# Nanobody substitutions at the C-terminal helices of a DUF1653 domain-containing protein

A helical leucine near the C-terminus of the target, a DUF1653 domain-containing protein, lay at the centre of the modelled site, surrounded by aromatic side chains of the starting nanobody. All structures and effects on binding described here were computed predictions, not measurements.

Target sequence: MNDKITLGKYRHYKGNEYYVEDVARHSEDLSYLVVYRCLYGEFGLWVRPLEMFLEDVTIDGVVQPRFAYQGPLTSADIDAMPEAVRAKVLANQ

Starting nanobody: QVQLQESGGGLVQAGGSLRLSCAASGNISSDDYMGWYRQAPGKEREFVAAILGSGRTYYADSVKGRFTISRDNAKNTVYLQMNSLKPEDTAVYYCASALTRYWGQGTQVTVSS

Computed backbone of the complex, before any changes:
């Protein structure tokens, strides 16, 4: 359980979707990093500082979340994953 | 809120079969993942099987060919048919929904040699 951020599907303000699967701690400065996976392309795994992930952005004068929570992964999301990625996602529960 | 109740566990000899049931109360989305996980004493919980809203199924390598997951949407119930059981299958089996957002209490399966 991660009380710093809700794990699940997020939509970036540019439209792409990501799966936030964990929060890690940077061993040198003790900051928190969001561990998230692209739900498109090669389904790559990335990290980003927690505060940057959670911040708002201003786009054309409109304040909105950089990443907006969408809920848990759906069956369609899981089906779209390459098999190796799907196995890791299912196992990481 | 969703609540999950597992049943069907017990003691069985190696080579035998058991069928686990997971009854869900509350509304489960047709897109919800349903799955089974298990945990042996002193070990981390591991994935066993999943059935998706589409009906597609996935299995851990260790149970492929021996276990079958299925769903009865009318009863809001997911089943795990466990055949050719081995002592290594001994564990508490947990039903999970919405990628483990909701968990059952577990049912013990013990396979004697």
């Amino acid at each position: 359980m991660n009380d710093k951020i809700t794990l699940g599907k997020y939509r970036h303000y540019k439209g792409n979707e990501y799966y936030v699967e964990d929060v890690a701690r940077h061993s040198e400065d003790l900051s928190y990093l969001v561990v998230y996976r692209c739900l498109y392309g090669e389904f790559g795994l990335w990290v980003r500082p927690l505060e940057m992930f959670l911040e708002d952005v201003t786009i054309d004068g409109v304040v909105q979340p950089r990443f907006a929570y969408q809920g848990p992964l759906t069956s369609a999301d899981i089906d779209a994953m390459p098999e190796a990625v799907r196995a890791k996602v299912l196992a990481n529960q | 809120q969703v609540q999950l109740q597992e049943s069907g566990g017990g003691l069985v000899q190696a080579g035998g079969s058991l069928r686990l049931s997971c009854a869900a109360s509350g509304n489960i989305s047709s897109d919800d993942y349903m799955g089974w996980y298990r945990q042996a004493p002193g070990k981390e919980r591991e994935f066993v099987a999943a059935i998706l809203g589409s009906g597609r199924t996935y299995y851990a390598d260790s149970v492929k060919g021996r276990f079958t997951i299925s769903r009865d949407n009318a009863k809001n119930t997911v089943y795990l048919q466990m055949n050719s059981l081995k002592p290594e299958d001994t564990a508490v089996y947990y039903c999970a929904s919405a990628l483990t957002r909701y968990w059952g209490q577990g049912t013990q399966v013990t396979v004697s040699s």

Numbering is sequential along each chain and follows no antibody scheme. Binder Tyr33, Phe47, Ala50 and Tyr58 enclosed that leucine, target Leu90. The CDR1 and CDR2 backbones hydrogen-bonded to target Ser75, and binder Arg56 formed a salt bridge with target Asp79. Each variant was made from, and compared with, the baseline, the best design up to that point. All substitutions were in the binder.

## Leu99 to Glu and Arg101 to Phe

In CDR3, Leu99 only grazed target Leu73, as Arg101 did target Leu7. The substitutions were expected to weaken the complex. No reliable pose emerged, but an acid may have been unwelcome beside the nonpolar target Leu73.

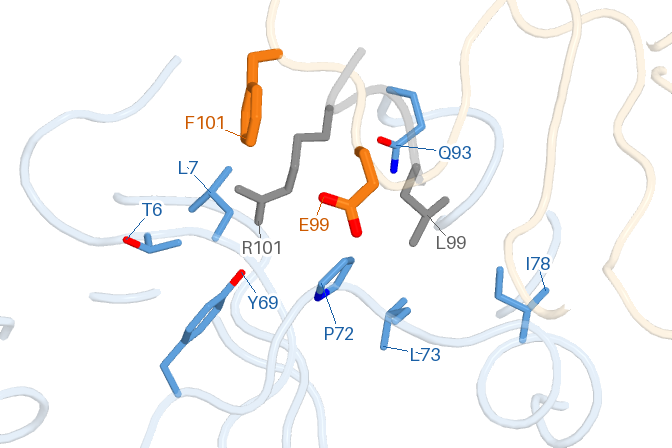
Leu99 to Glu and Arg101 to Phe are overlaid on the earlier pose, with old side chains gray, new ones orange, and target residues including Leu7 and Leu73 blue. Throughout, dashed lines are the polar contacts of just the one model drawn; the description keeps to bonds found in a majority of the models.

## Leu52 to Pro and Tyr58 to His

In CDR2, Leu52 rested against target Ser75 and Ile78, while Tyr58 hydrogen-bonded to target Asp79 and Arg86 and touched Leu90. Predicted binding trailed that of the baseline. The variant could not be placed with confidence; proline may have distorted the loop.

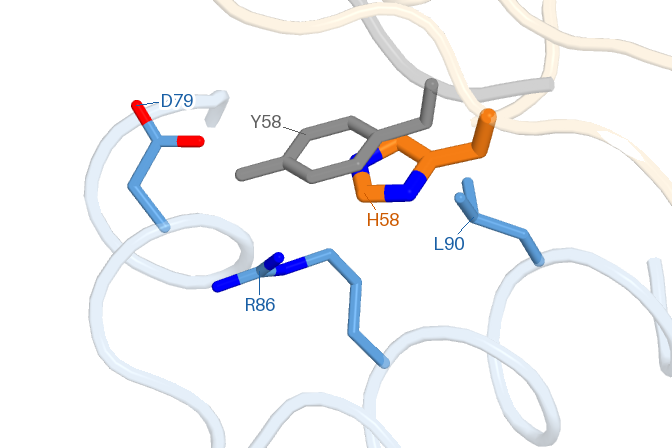
Tyr58 to His is shown with target Asp79, Arg86 and Leu90.

## Leu52 to Tyr and Leu99 to Ile

Leu52 contacted target Ser75 and Ile78, and Leu99 brushed target Leu73. The pair was predicted to reduce affinity. Its contacts were unresolved, although tyrosine may have been too bulky so near the helix.

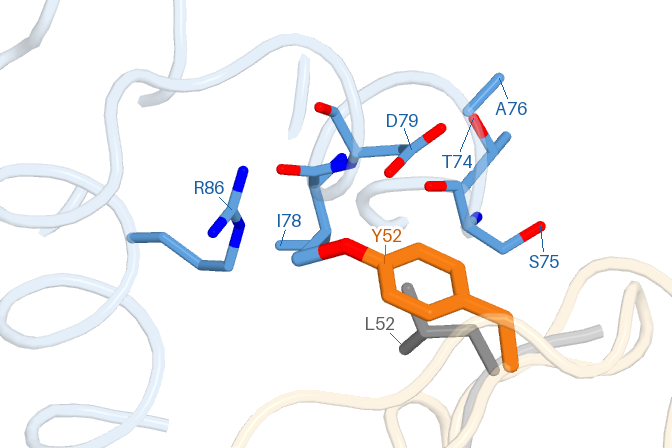
Leu52 to Tyr is shown with target Ser75, Ile78 and Asp79.

## Asp31 to Ser and Tyr58 to Ser

Asp31 in CDR1 touched target Thr74 and made backbone hydrogen bonds to Ser75; Tyr58 engaged target Asp79, Arg86 and Leu90. Following these substitutions, modelled binding was about unchanged, and the baseline was kept. With no dependable pose, the tolerance for losing the tyrosine ring went unexplained.

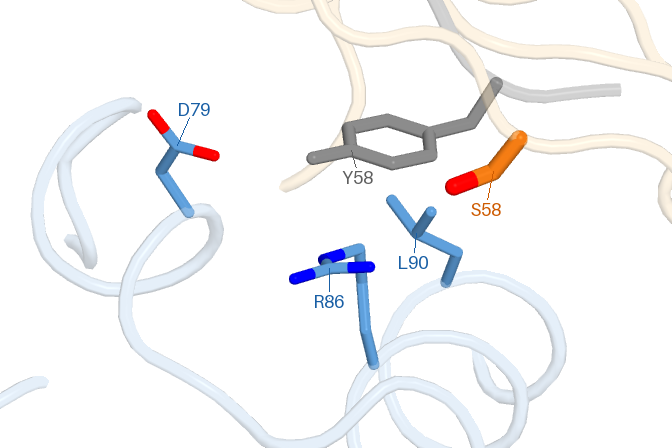
Tyr58 to Ser is shown with target Asp79, Arg86 and Leu90.

## Leu99 to Asp and Arg101 to His

Leu99 and Arg101 made marginal contact with target Leu73 and Leu7, respectively. These replacements were expected to weaken the complex. The pose was uncertain, but the result resembled that with glutamate: both variants added an acid near a nonpolar surface and removed the arginine, and either could have been costly.

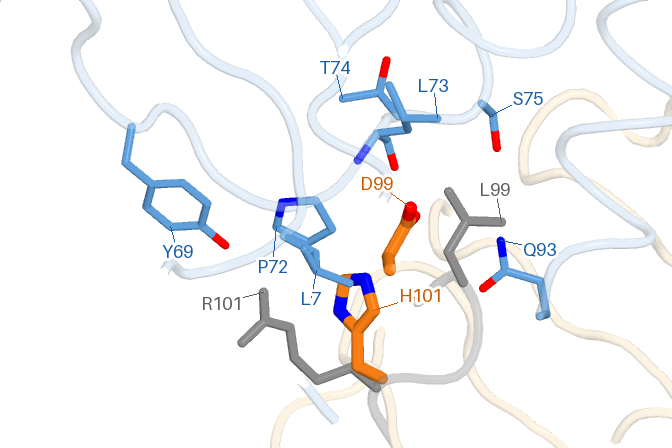
Leu99 to Asp and Arg101 to His are overlaid on the earlier pose near target Leu7 and Leu73.

## Ser54 to Lys and Leu99 to Arg

Ser54 in CDR2 skimmed target Ser75 and Asp79, and Leu99 scarcely reached target Leu73. Predicted binding surpassed that of the baseline, and both substitutions were carried forward.

Arg99 lay against target Pro72, whereas Lys54 found no stable partner. Binder Tyr33 gained contact with target Leu73, binder Leu52 reached target Asp79, and the binder Ser97 backbone bonded to target Gln93, while binder Tyr58 left target Leu90. The benefit may have come from this broader resettling.

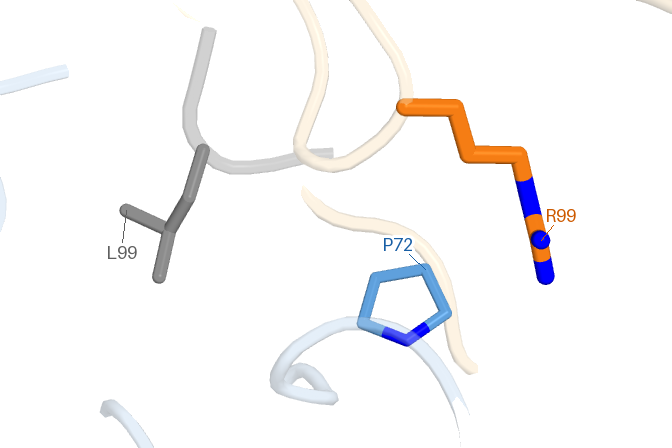
Leu99 to Arg is shown with target Pro72, with the old binder overlaid on the new pose.

## Asp31 to His and Ser97 to Thr

Asp31 and Ser97 hydrogen-bonded through their backbones to target Ser75 and Gln93, respectively. The pair was predicted to reduce affinity sharply. No trustworthy pose resulted; the histidine ring or the branched threonine might have displaced those backbone groups.

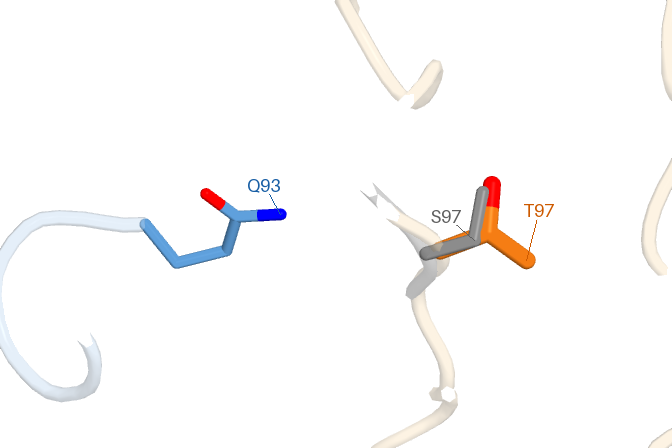
Ser97 to Thr is overlaid on the earlier pose beside target Gln93.

## Tyr33 to Val and Arg99 to Phe

Tyr33 in CDR1 covered target Leu73, Ile78 and Leu90, and Arg99 touched target Pro72. Following the substitutions, the complex showed improved predicted binding and became the baseline.

Val33 met target Ser75, while Phe99 spread across target Leu73, Ile78, Val89, Leu90 and Gln93. Its backbone bonded to Gln93 in place of binder Ser97, and binder Thr100 picked up target Pro72. Shrinking residue 33 plausibly let a CDR3 ring take over the hydrophobic patch, although neither substitution was tested alone.

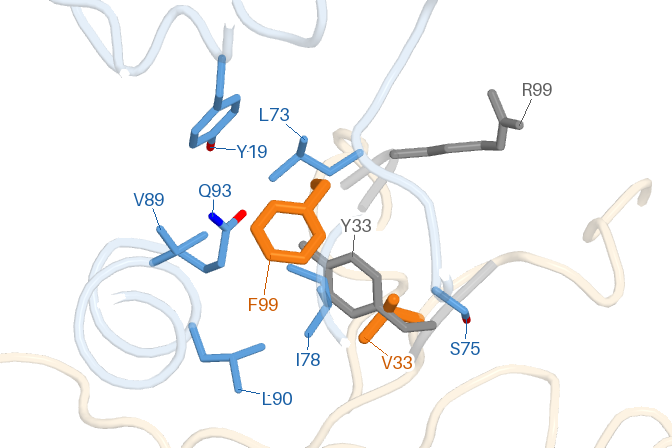
Tyr33 to Val and Arg99 to Phe are shown with target Leu73, Ser75, Ile78, Val89 and Leu90.

## Ala50 to Gly and Phe99 to Ser

Ala50 in CDR2 touched target Leu90, and Phe99 occupied the hydrophobic patch. The substitutions were expected to weaken the complex greatly. The new contacts could not be established, but both changes removed nonpolar surface and probably left target Leu90 poorly covered.

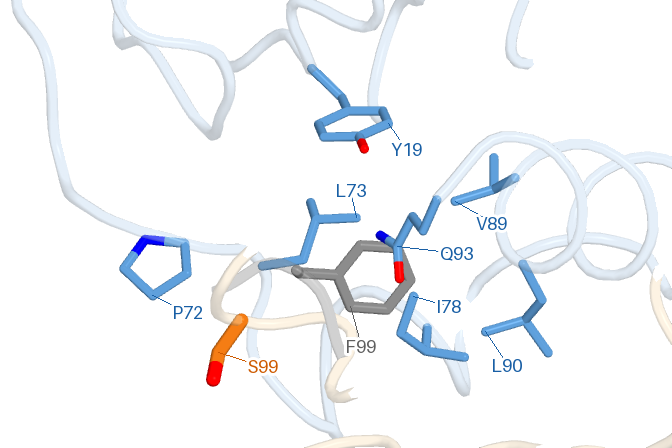
Phe99 to Ser is shown with target Leu73, Ile78, Val89 and Leu90.

## Asp31 to Glu and Asp32 to Thr

Asp31 touched target Thr74 and bonded to Ser75, which binder Asp32 only grazed. Computed binding fell behind that of the baseline. Glu31 kept the backbone bonds but lost target Thr74, and Thr32 remained peripheral. The lost packing may have contributed.

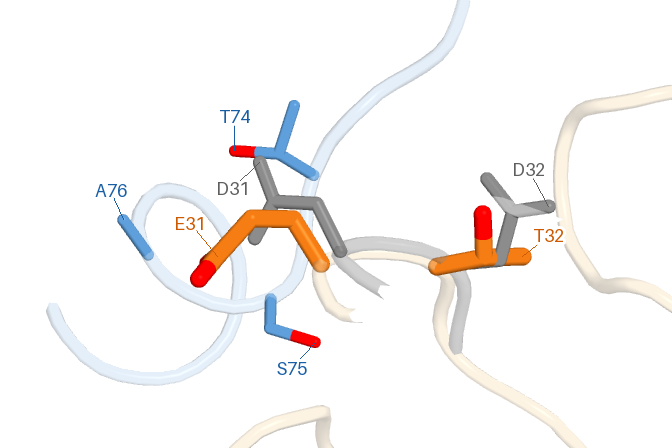
Asp31 to Glu and Asp32 to Thr are shown with target Thr74, Ser75 and Ala76.

## Asp31 to Gly and Tyr58 to Trp

Asp31 engaged target Thr74 and Ser75, and Tyr58 met target Asp79, Arg86 and, in this baseline, Leu90. The pair was predicted to be strongly affinity-reducing. No pose was reliable; glycine may have loosened CDR1, or tryptophan crowded the helices.

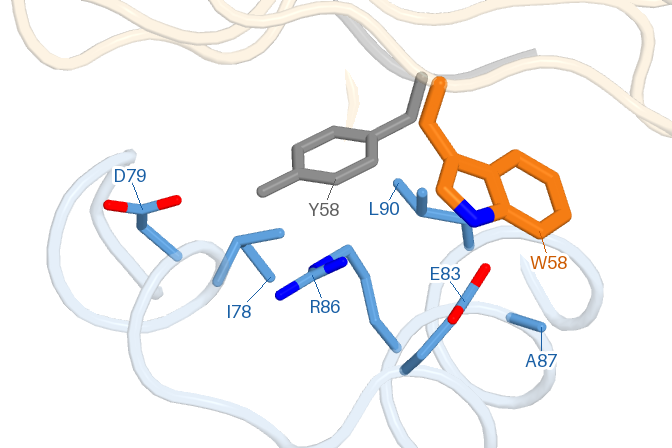
Tyr58 to Trp is shown with target Asp79, Glu83, Arg86 and Leu90.

## Val33 to Tyr and Phe99 to Leu

Val33 touched target Ser75, and Phe99 covered the patch around target Ile78 and Leu90. After both reverted to their starting residues, modelled binding was severely impaired. Although the pose was uncertain, this supported the idea that a small residue 33 and Phe99 worked together.

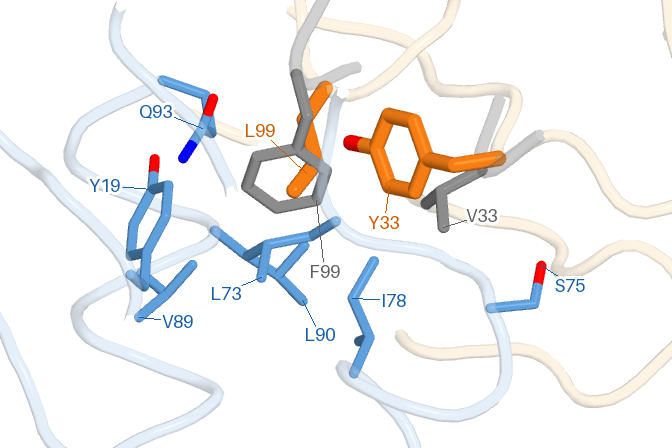
Val33 to Tyr and Phe99 to Leu are shown with target Leu73, Ser75, Ile78 and Leu90.

## Phe99 to Trp and Thr100 to Leu

Phe99 sat on the hydrophobic patch, with Thr100 against target Pro72. The substitutions were expected to weaken the complex substantially. No clear binding arrangement emerged. Both side chains grew, suggesting that fit mattered more than hydrophobic bulk.

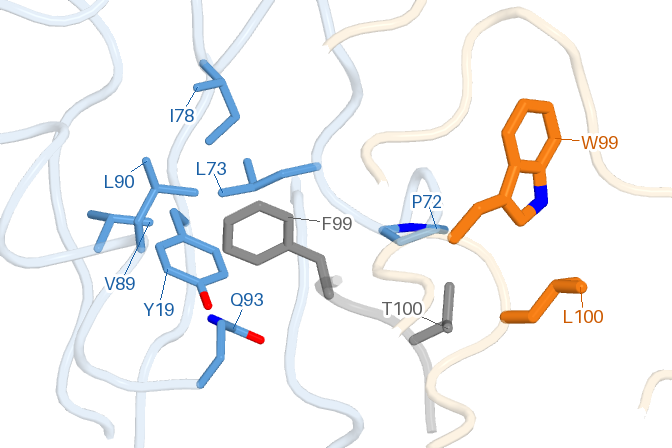
Phe99 to Trp and Thr100 to Leu are overlaid on the earlier pose near target Pro72, Leu73 and Leu90.

## Leu52 to Arg and Tyr58 to Trp

Leu52 contacted target Ser75, Ile78 and Asp79, and Tyr58 bonded to target Asp79 and Arg86. Predicted binding trailed far behind the baseline. The pose was unresolved. Arginine could in principle pair with target Asp79, but crowding by either larger residue may have outweighed that attraction.

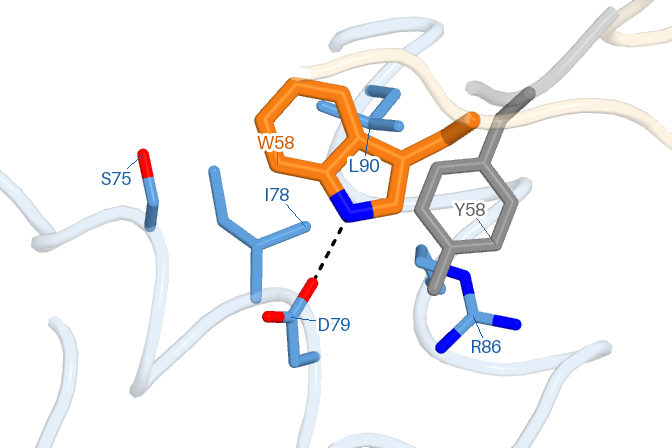
Tyr58 to Trp is shown with target Ile78, Asp79, Arg86 and Leu90.

## Leu52 to Gly and Ala98 to Ile

Leu52 lay against target Ser75, Ile78 and Asp79, while Ala98 in CDR3 hardly reached target Gln93. The pair was predicted to enhance affinity greatly and was carried forward.

Gly52 only brushed target Ser75, Ile98 packed against target Gln93, and binder Tyr58 gained target Ile78. Binder Asp31 lost a backbone bond to target Ser75, and binder Arg56 gave up its salt bridge, ending near the like-charged target Arg86. Relief of crowding at position 52, new packing at 98, or both apparently outweighed these costs.

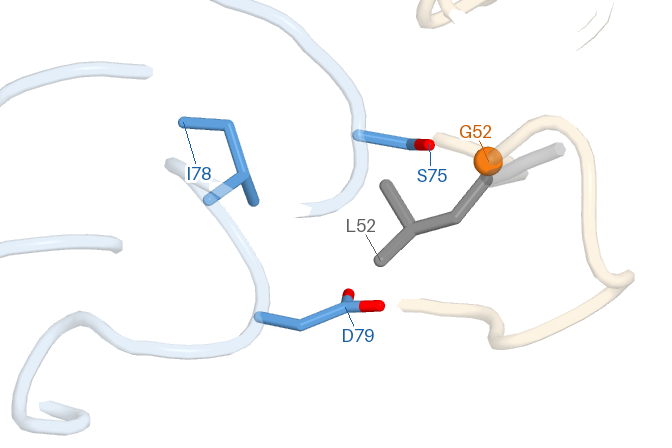
Leu52 to Gly is shown with target Ser75, Ile78 and Asp79.

## Ala50 to Glu and Arg56 to Glu

Ala50 touched target Leu90, and Arg56 sat near target Arg86. Following the substitutions, predicted binding was markedly impaired. No credible pose was obtained. Burying a carboxylate against target Leu90 could have overwhelmed any relief of repulsion, and Glu56 might itself have been repelled by target Asp79.

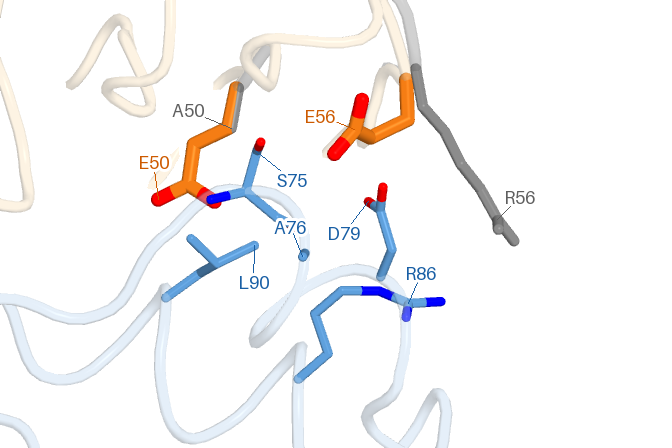
Ala50 to Glu and Arg56 to Glu are overlaid on the earlier pose near target Asp79, Arg86 and Leu90.

## Asp31 to Ser and Tyr58 to Ile

Asp31 engaged target Thr74 and Ser75; Tyr58 touched target Ile78 and Arg86 and bonded to Asp79. A much weaker complex was expected. Ser31 preserved the aspartate's contacts, whereas Ile58 touched target Arg86 and Leu90 but lost Ile78 and Asp79. Those losses may have mattered in this baseline, although the starting design had tolerated serines at both positions.

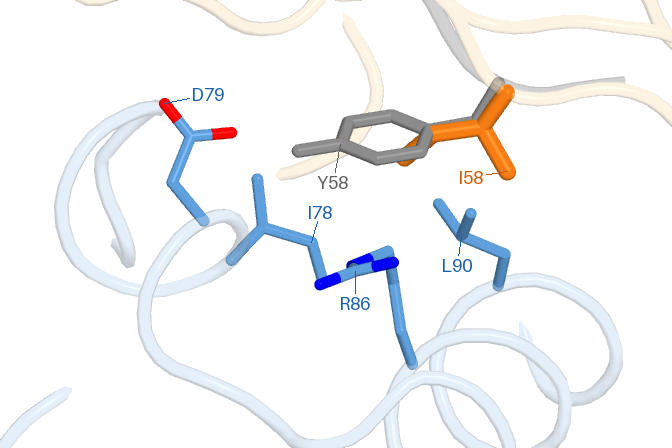
Tyr58 to Ile is shown with target Ile78, Asp79, Arg86 and Leu90.

## Gly52 to Pro and Arg101 to Glu

Gly52 skimmed target Ser75, while Arg101 now touched target Leu7 and bonded to Gln93. Modelled binding fell far short of the baseline. Pro52 contacted target Ser75, but Glu101 merely grazed target Gln93, and contact with target Leu90 passed from binder Phe99 to Ile98. Proline's backbone constraint or the lost arginine contacts could have been responsible.

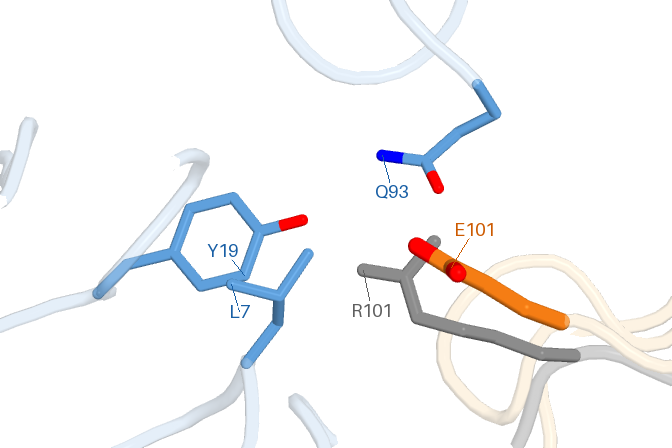
Arg101 to Glu is shown with target Leu7, Tyr19 and Gln93.

## Gly52 to Ser and Arg56 to Asn

Gly52 made little contact with target Ser75, and Arg56 remained near target Arg86. The pair was predicted to enhance affinity and was retained.

Ser52 and Asn56 both hydrogen-bonded to target Asp79, and Ser52 also rested on target Ser75, which gained backbone bonds from binder Asp31 and Asp32. Compact neutral donors probably satisfied the carboxylate without crowding it or repelling target Arg86.

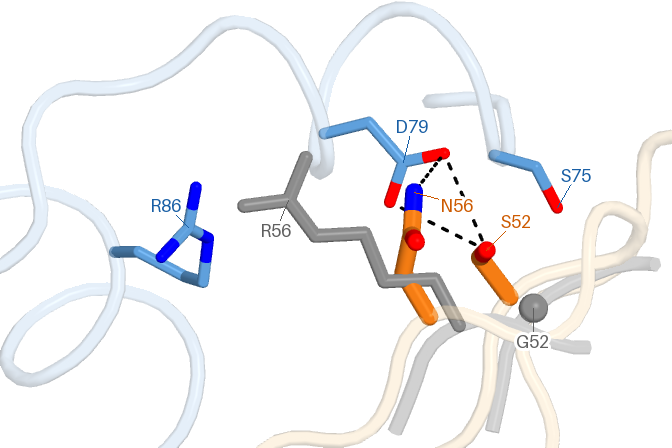
Gly52 to Ser and Arg56 to Asn are shown with target Ser75, Asp79 and Arg86.

## The combined substitutions

The best design combined Tyr33 to Val, Leu52 to Ser, Ser54 to Lys, Arg56 to Asn, Ala98 to Ile and Leu99 to Phe. Its interface was modelled with confidence, and its predicted binding far exceeded that of the start.

Final nanobody: QVQLQESGGGLVQAGGSLRLSCAASGNISSDDVMGWYRQAPGKEREFVAAISGKGNTYYADSVKGRFTISRDNAKNTVYLQMNSLKPEDTAVYYCASIFTRYWGQGTQVTVSS

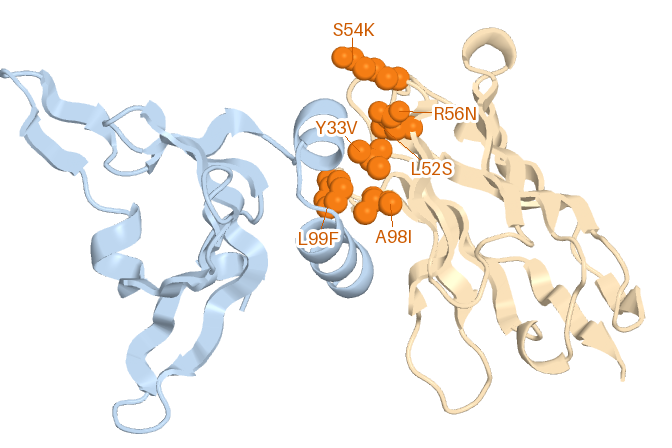
The whole final complex is shown with the target pale blue, the binder pale orange, and side chains that differ from the start as orange spheres.

## What the predictions favored

The predictions favored phenylalanine at binder position 99, over target Leu73, Ile78, Val89 and Leu90, together with a small valine at 33. Binder Phe47 and Ala50 added cover for target Leu90, while binder Ile98 and Arg101 engaged target Gln93. Target Asp79 was best served by neutral hydrogen-bond donors: serine at 52, asparagine at 56 and tyrosine at 58, the last apparently depending on context. Target Ser75 was hydrogen-bonded by the CDR1 and CDR2 backbones, which argued for preserving their shapes.

Disfavored variants carried proline or large residues at 52, tryptophan at 58 or 99, acids at 50, 99 or 101, or smaller replacements for Phe99. Because substitutions came in pairs, these single-position preferences remained inferences. Together they pointed to a closely fitted nonpolar cover for the target's leucine-rich patch, bordered by uncharged donors around target Asp79.